The target is a stress-response A/B barrel domain-containing protein.

Target sequence: MLHHIVLFTWNDKVPAGHPAIAANELRQYAATLDGLVSYHCGPNAGHTPTAADFAVSAVFEDVAAWHAYDTADEHNRIRAEIFGPYVATRSVIQFDS

Starting antibody Fv, with heavy (HC) and light (LC) chains each numbered sequentially: VH: QVQLQESGPGLVKPSETLSLTCTVSGFPVTSYPMHWVRQAPGKGLEWLGVIIHQGTAFYNTPFTSRLTISVDTSKNQFSLKLSSVTAADTAVYYCARANERAFDHWGQGTLVTVSS VL: EIVLTQSPDFQSVTPKEKVTITCRASQSVRNELHWYQQKPDQSPKLLIKHASELLSGIPSRFSGSGSGTDFTLTINSLEAEDAATYYCQQGRRLPFTFGQGTKLEIK

Predicted structure:
Amino acid sequence: MLHHIVLFTWNDKVPAGHPAIAANELRQYAATLDGLVSYHCGPNAGHTPTAADFAVSAVFEDVAAWHAYDTADEHNRIRAEIFGPYVATRSVIQFDS
Amino acid sequence: QVQLQESGPGLVKPSETLSLTCTVSGFPVTSYPMHWVRQAPGKGLEWLGVIIHQGTAFYNTPFTSRLTISVDTSKNQFSLKLSSVTAADTAVYYCARANERAFDHWGQGTLVTVSS
Amino acid sequence: EIVLTQSPDFQSVTPKEKVTITCRASQSVRNELHWYQQKPDQSPKLLIKHASELLSGIPSRFSGSGSGTDFTLTINSLEAEDAATYYCQQGRRLPFTFGQGTKLEIK
Repeated sequence: MLHHIVLFTWNDKVPAGHPAIAANELRQYAATLDGLVSYHCGPNAGHTPTAADFAVSAVFEDVAAWHAYDTADEHNRIRAEIFGPYVATRSVIQFDS
Repeated sequence: QVQLQESGPGLVKPSETLSLTCTVSGFPVTSYPMHWVRQAPGKGLEWLGVIIHQGTAFYNTPFTSRLTISVDTSKNQFSLKLSSVTAADTAVYYCARANERAFDHWGQGTLVTVSS
Repeated sequence: EIVLTQSPDFQSVTPKEKVTITCRASQSVRNELHWYQQKPDQSPKLLIKHASELLSGIPSRFSGSGSGTDFTLTINSLEAEDAATYYCQQGRRLPFTFGQGTKLEIK
């Protein structure tokens, strides 16, 4: 199984309520995916003072399922329209389990 | 080999909860988005909702307050509960598997009648 | 929510004639438009996915075309067994939605 984790920080242009919109867009897209084991995303819960602003934590059956997710038109739209204008930093890690 | 089978009571009283189970064989229920679709007698198809692994579910807007979809991975099943039913909920209920966002396999459907 | 409008609602058709059913989306669904056949007392059956991809085992007289908002299902030479209700469905965005259906009957 392939784990895919992404951490974001927002820039100063991010509108109020945007993290909830972003989470909803990602969850709706994820609900249509083949080979997805788990998908969780959302804003920082606020329990640590130095954490990122938003995260995606996904598990795919294999790398092919992740690649289909990553390259799909809907994912590219979300990346360009929902995240691109408002993301300051992005960090990604993947690992096998 | 891929099979979906709906089961549950065919008659439900108004204001009670409609409860259905879909038993899945030929693939793990966690590998595909699993959906519920219904069809009132003589009417068209109505999408109800979808569930993926870990119980993440999405519901059609009219049903968000009444509908729960859940999955039991140990039994390879997923379920529908619709609370506070009325005669308008009388329909054939289908479970369906989505593959690339199209419904490639359907259960045979089960008629649920809401009547006193 | 993406609304799909089919045309016609009903058509009585002579065998061997060409039949055309249209589906119009309220906003672009790109190629995420799928066609189903439903015979009386049966589950829907997927005929065509992604606008034009004919599923294995479906007769070649069925074809689909279109992209964006305007889609067409064609039956080039209608057979008696094709008497059924046909639905389009979009898979672009949740909630998934269906057209209202097109019922074909044999004259």

All structures and binding effects described here are computed predictions, not experimental measurements.

## Mutant 1: LC R93H

LC R93H replaces a CDR-L3 arginine that forms salt bridges with target Glu25 and Glu74, close to target Arg77. Owing to this edit, the predicted complex weakens greatly. No reliable pose emerges. Histidine, shorter and mostly neutral, probably cannot maintain the pairing with the glutamates.

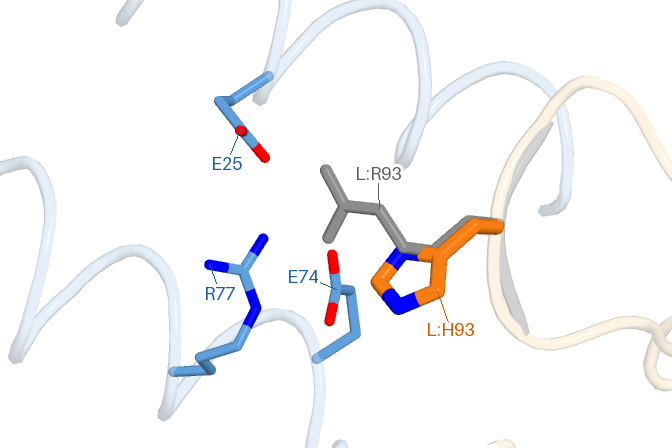
LC R93H overlaid on the earlier pose, with the old side chain gray, the new one orange, and target Glu25, Glu74 and Arg77 blue. In every panel, a dashed line is a polar contact in that particular model; some don't hold up in repeat predictions, and the text doesn't count them.

## Mutant 2: HC R101L

HC R101L alters a CDR-H3 arginine that rests against target Thr32. If tested, it is expected to come out far behind the starting design. Its placement is uncertain, but the result suggests that a nonpolar contact alone cannot replace arginine's reach or charge.

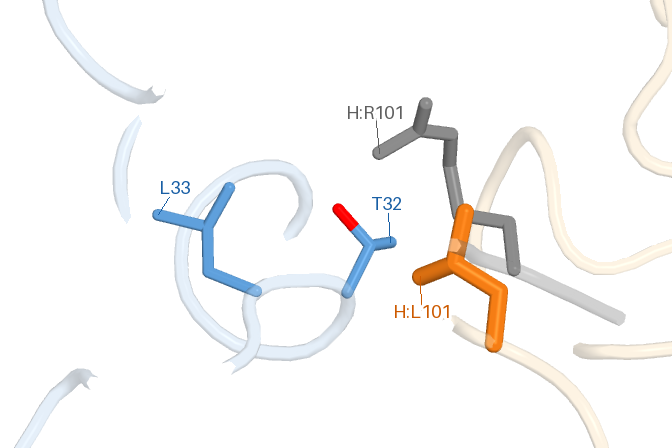
HC R101L beside target Thr32 and Leu33.

## Mutant 3: HC P33S

HC P33S removes a CDR-H1 proline lying against target Ala31, Thr32 and Leu33, where a helix ends. The prediction classes this mutant as strongly affinity-reducing. Its contacts cannot be assigned with confidence. Serine may sacrifice both the ring's nonpolar surface and its restraint on the loop.

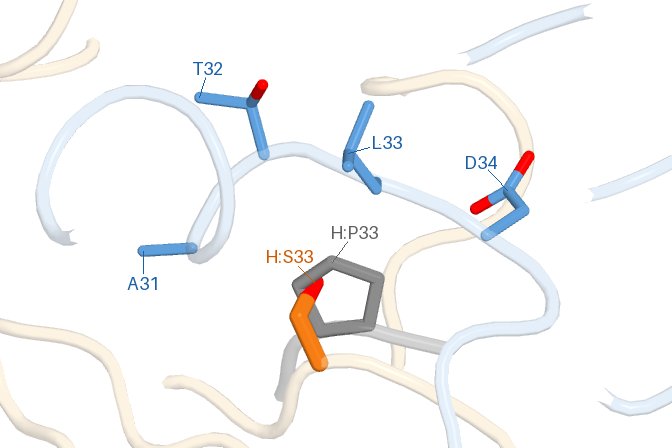
HC P33S with target residues Ala31 to Asp34.

## Mutant 4: HC I52F

HC I52F enlarges a CDR-H2 residue that touches target Ala31. The computed consequence for complex formation is a large loss. No dependable pose is found, possibly because the aromatic ring has too little room against the target helix.

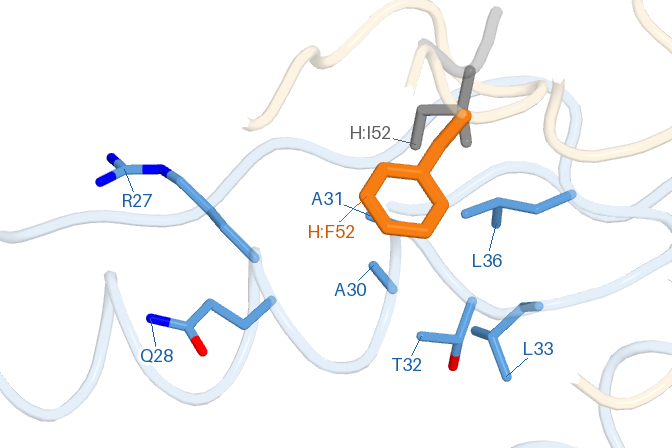
HC I52F overlaid on the earlier pose, with target Ala31 and its neighbors.

## Mutant 5: HC F58Y

HC F58Y adds a hydroxyl to a CDR-H2 ring that contacts target Arg27, Gln28 and Ala31. After this edit, the binder is predicted to hold the target far more loosely than the starting design does. The geometry is unresolved, so the cost of burying an unpaired hydroxyl is only a tentative explanation.

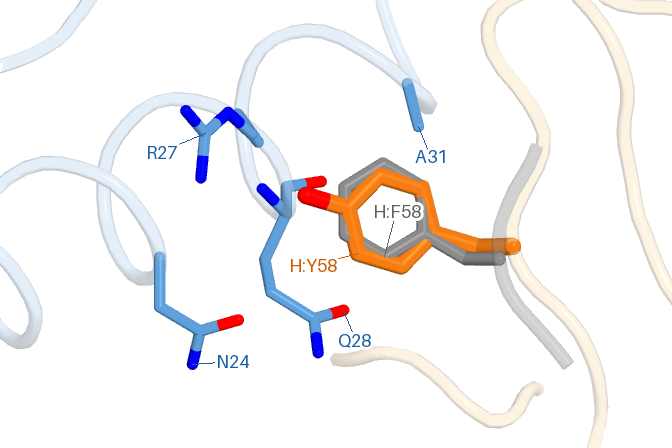
HC F58Y near target Asn24, Arg27, Gln28 and Ala31.

## Mutant 6: HC N99K

HC N99K changes a CDR-H3 asparagine that only grazes target Asp34. With lysine in place, the modelled binder plausibly binds better, and this becomes the best design so far. The lysine also makes little contact, although its positive charge may offset repulsion between target Asp34 and HC Glu100. Elsewhere, HC Gln54 gains a hydrogen bond to target His40, and LC Leu94 loses its packing against target Gln28.

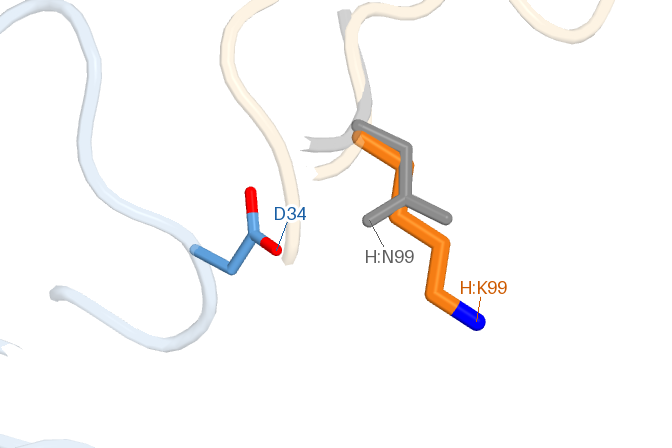
HC N99K beside target Asp34.

## Mutant 7: HC I52A

HC I52A trims the CDR-H2 isoleucine facing target Ala31. Owing to this edit, the predicted complex strengthens greatly, and the edit is carried forward with HC N99K. Alanine still touches target Ala31, while HC His53 trades packing against target Val37 for target Ala30. The smaller side chain probably lets the loop settle more comfortably against the helix.

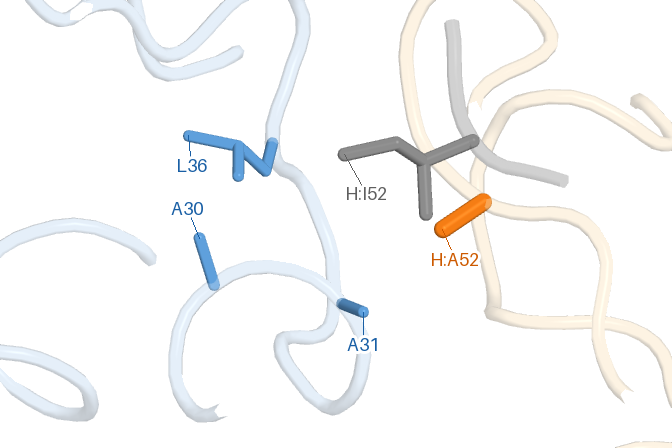
HC I52A with target Ala30, Ala31 and Leu36.

## Mutant 8: HC A52S

HC A52S adds a hydroxyl to the alanine now contacting target Ala31. If tested, it is predicted to fall far behind the best design so far. Serine keeps that contact, and HC His53 gains a hydrogen bond to the backbone of target Leu36. However, HC Ser31 loses its hydrogen bonds to target Gly35 and Glu61, and HC Tyr32 leaves target Asp34. A polar group at this close, nonpolar contact may shift CDR-H1 out of position.

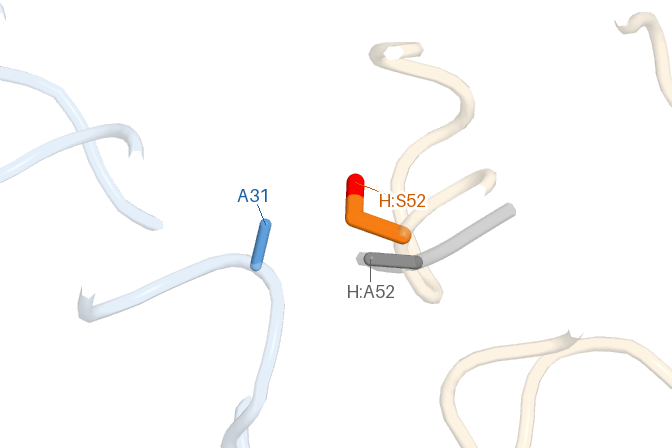
HC A52S beside target Ala31.

## Mutant 9: HC A52W

HC A52W puts tryptophan in place of the same alanine, opposite target Ala31. The mutant's computed classification is strongly affinity-reducing. It yields no trustworthy pose. As with phenylalanine, crowding is the likely cause.

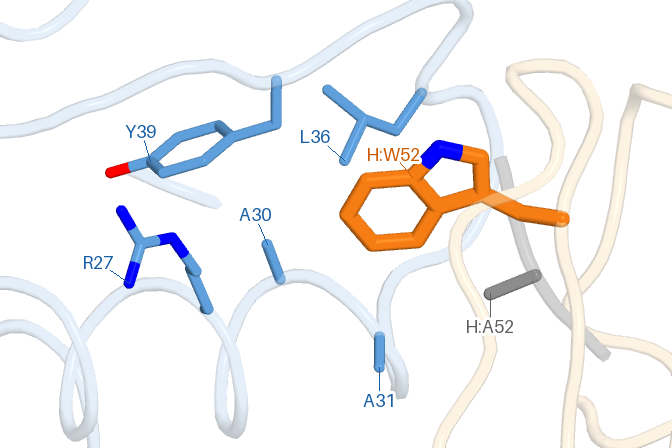
HC A52W among target Arg27, Ala30, Ala31, Leu36 and Tyr39.

## Mutant 10: LC L94S

LC L94S replaces a CDR-L3 leucine that leans on target Thr32. The predicted effect on complex formation is a large loss. The new contacts are uncertain, but serine is probably too small and polar to cover the threonine as leucine does.

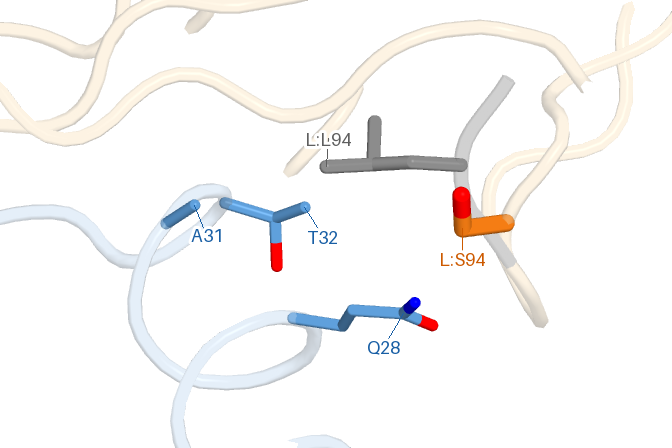
LC L94S with target Gln28, Ala31 and Thr32.

## Mutant 11: HC E100Y

HC E100Y replaces a CDR-H3 glutamate whose backbone hydrogen-bonds to target Asp34, with the two negative charges close together. After this edit, the binder is expected to hold on more loosely than the best design so far. Tyrosine preserves the backbone bond, removes the like-charge pairing and packs against target Asp34. These apparently favorable contacts do not explain the decline.

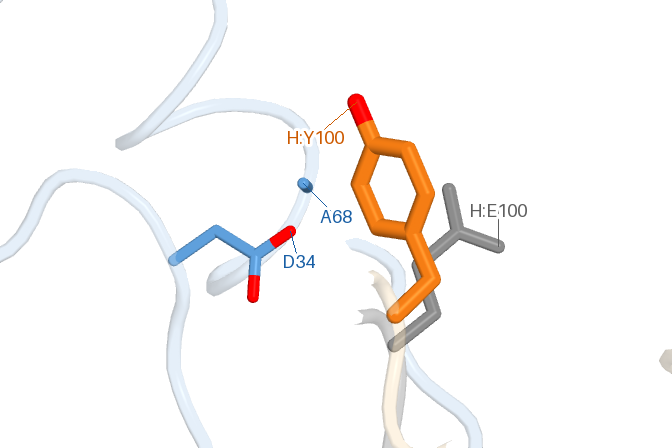
HC E100Y near target Asp34 and Ala68.

## Mutant 12: HC A98Y

HC A98Y enlarges a CDR-H3 alanine that scarcely reaches target Asp34. With tyrosine in place, the modelled binder plausibly binds far worse. No clear binding arrangement emerges. A bulky ring at the base of the loop may distort CDR-H3.

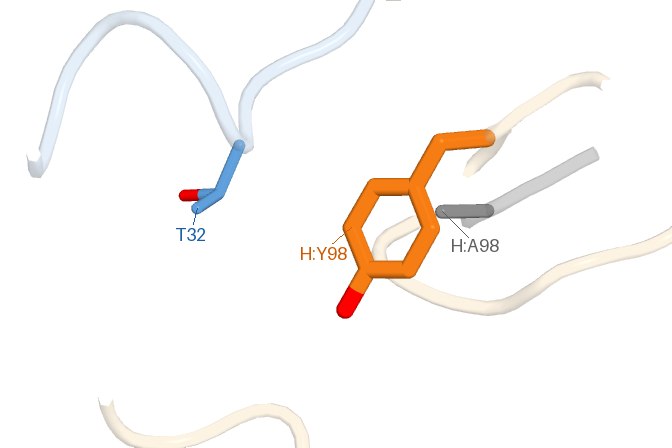
HC A98Y with target Thr32.

## Mutant 13: HC P33L

HC P33L replaces the CDR-H1 proline, which now contacts target Thr32 and Leu33. With this edit, the computed complex weakens greatly. Leucine keeps both contacts and adds target Ala31, but HC Ser31 loses its hydrogen bonds to target Gly35 and Glu61, and HC Tyr32 parts from target Asp34. This suggests that proline's shape and rigidity position its neighbors in a way that nonpolar bulk cannot.

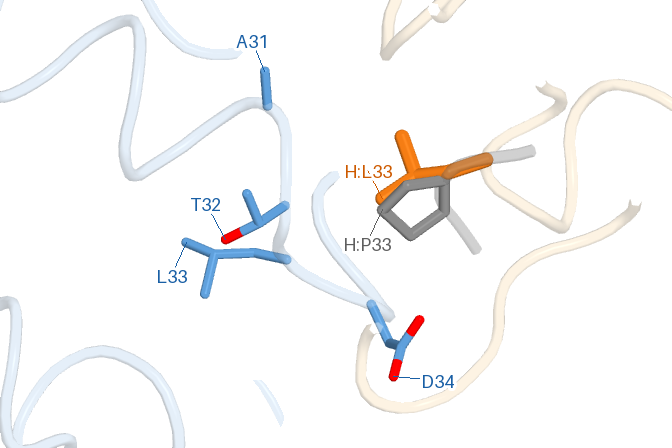
HC P33L alongside target residues Ala31 to Asp34.

## Mutant 14: HC H53I

HC H53I changes a CDR-H2 histidine nestled among target Ala30, Leu36, Ser38 and Tyr39. In a test, it would be expected to trail the best design so far by a wide margin. Isoleucine reaches only target Leu36 and Val37. Despite some new packing elsewhere, the HC Ser31 hydrogen bonds disappear and HC Gln54 loses contact with target Ser38. The flat, polar ring probably suits this strand better than a branched hydrocarbon does.

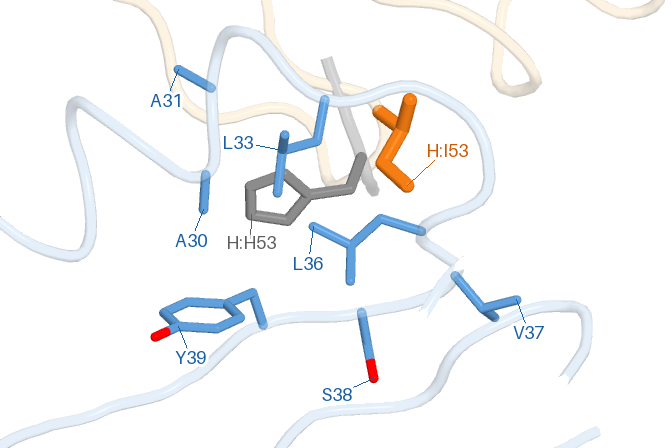
HC H53I with target Ala30, Leu36 to Tyr39, and nearby residues.

## Mutant 15: LC R30L

LC R30L removes a CDR-L1 arginine that lies against target Asp73 and forms a salt bridge with it. The prediction classes this mutant as affinity-enhancing, and the edit is retained. Leucine contacts target Asp73, Glu74 and Arg77, and LC Arg92 gains packing against target Arg77. Meanwhile, LC Arg93 loses its salt bridge to target Glu74, and HC Phe58 its contact with target Arg27. Broader packing and less positive charge near target Arg77 may outweigh these losses.

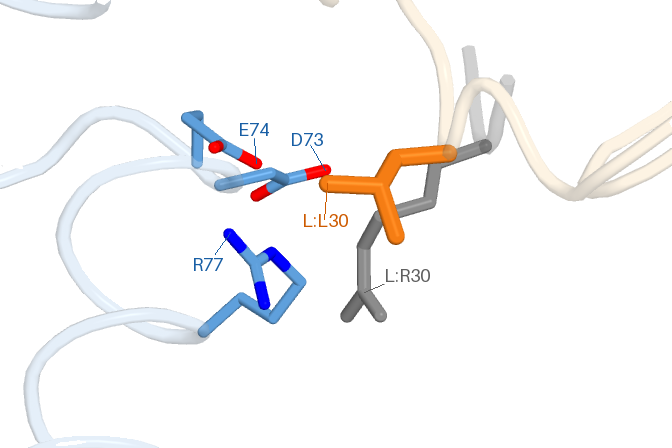
LC R30L beside target Asp73, Glu74 and Arg77.

## Mutant 16: HC P33H

HC P33H substitutes histidine for the proline resting on target Thr32 and Leu33. Relative to the best design so far, the predicted consequence for complex formation is a large loss. The pose is unreliable, but the outcome, like those for serine and leucine, suggests that CDR-H1 depends on proline's compact, constrained ring.

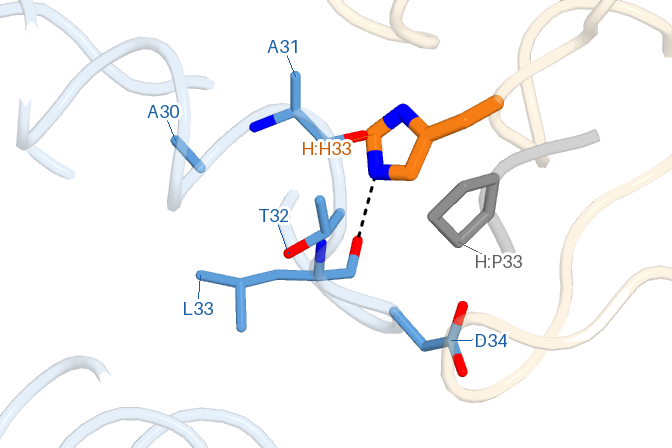
HC P33H with target residues Ala30 to Asp34.

## Final design and target preferences

The best design overall carries HC I52A/N99K and LC R30L, and is predicted to bind far better than the starting design, with a confidently modelled interface.

Final sequence: VH: QVQLQESGPGLVKPSETLSLTCTVSGFPVTSYPMHWVRQAPGKGLEWLGVIAHQGTAFYNTPFTSRLTISVDTSKNQFSLKLSSVTAADTAVYYCARAKERAFDHWGQGTLVTVSS VL: EIVLTQSPDFQSVTPKEKVTITCRASQSVLNELHWYQQKPDQSPKLLIKHASELLSGIPSRFSGSGSGTDFTLTINSLEAEDAATYYCQQGRRLPFTFGQGTKLEIK

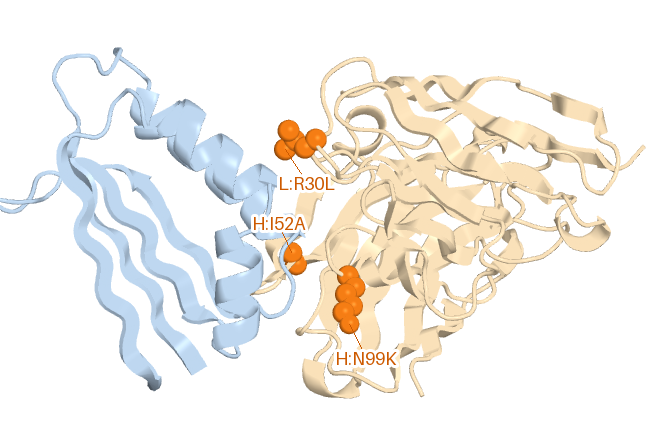
The whole final complex, with the target pale blue, the binder pale orange, and side chains that differ from the start as orange spheres.

The predictions favor a close fit around target residues Ala30 to His40, where a helix leads through a loop into a strand. Here they prefer rigid proline at HC 33, small nonpolar alanine at HC 52 and histidine's ring at HC 53. The hydrogen bonds from HC Ser31 to target Gly35 and Glu61 appear worth preserving, since several much poorer mutants lose them. HC Arg101, LC Leu94 and LC Phe96 surround target Thr32, and lysine is favored over asparagine at HC 99, near target Asp34.

On the light-chain side, LC Arg93 and Arg92 pair with target Glu25 and Glu74, respectively, although only the former was varied. At LC 30, the predictions favor leucine packing over an arginine salt bridge.

They disfavor bulk or a hydroxyl at HC 52, tyrosine at HC 58, 98 or 100, leucine at HC 101, histidine at LC 93, serine at LC 94, and every replacement tried for HC Pro33. Extra contact at an edited position does not ensure better predicted binding, particularly when neighboring hydrogen bonds are lost.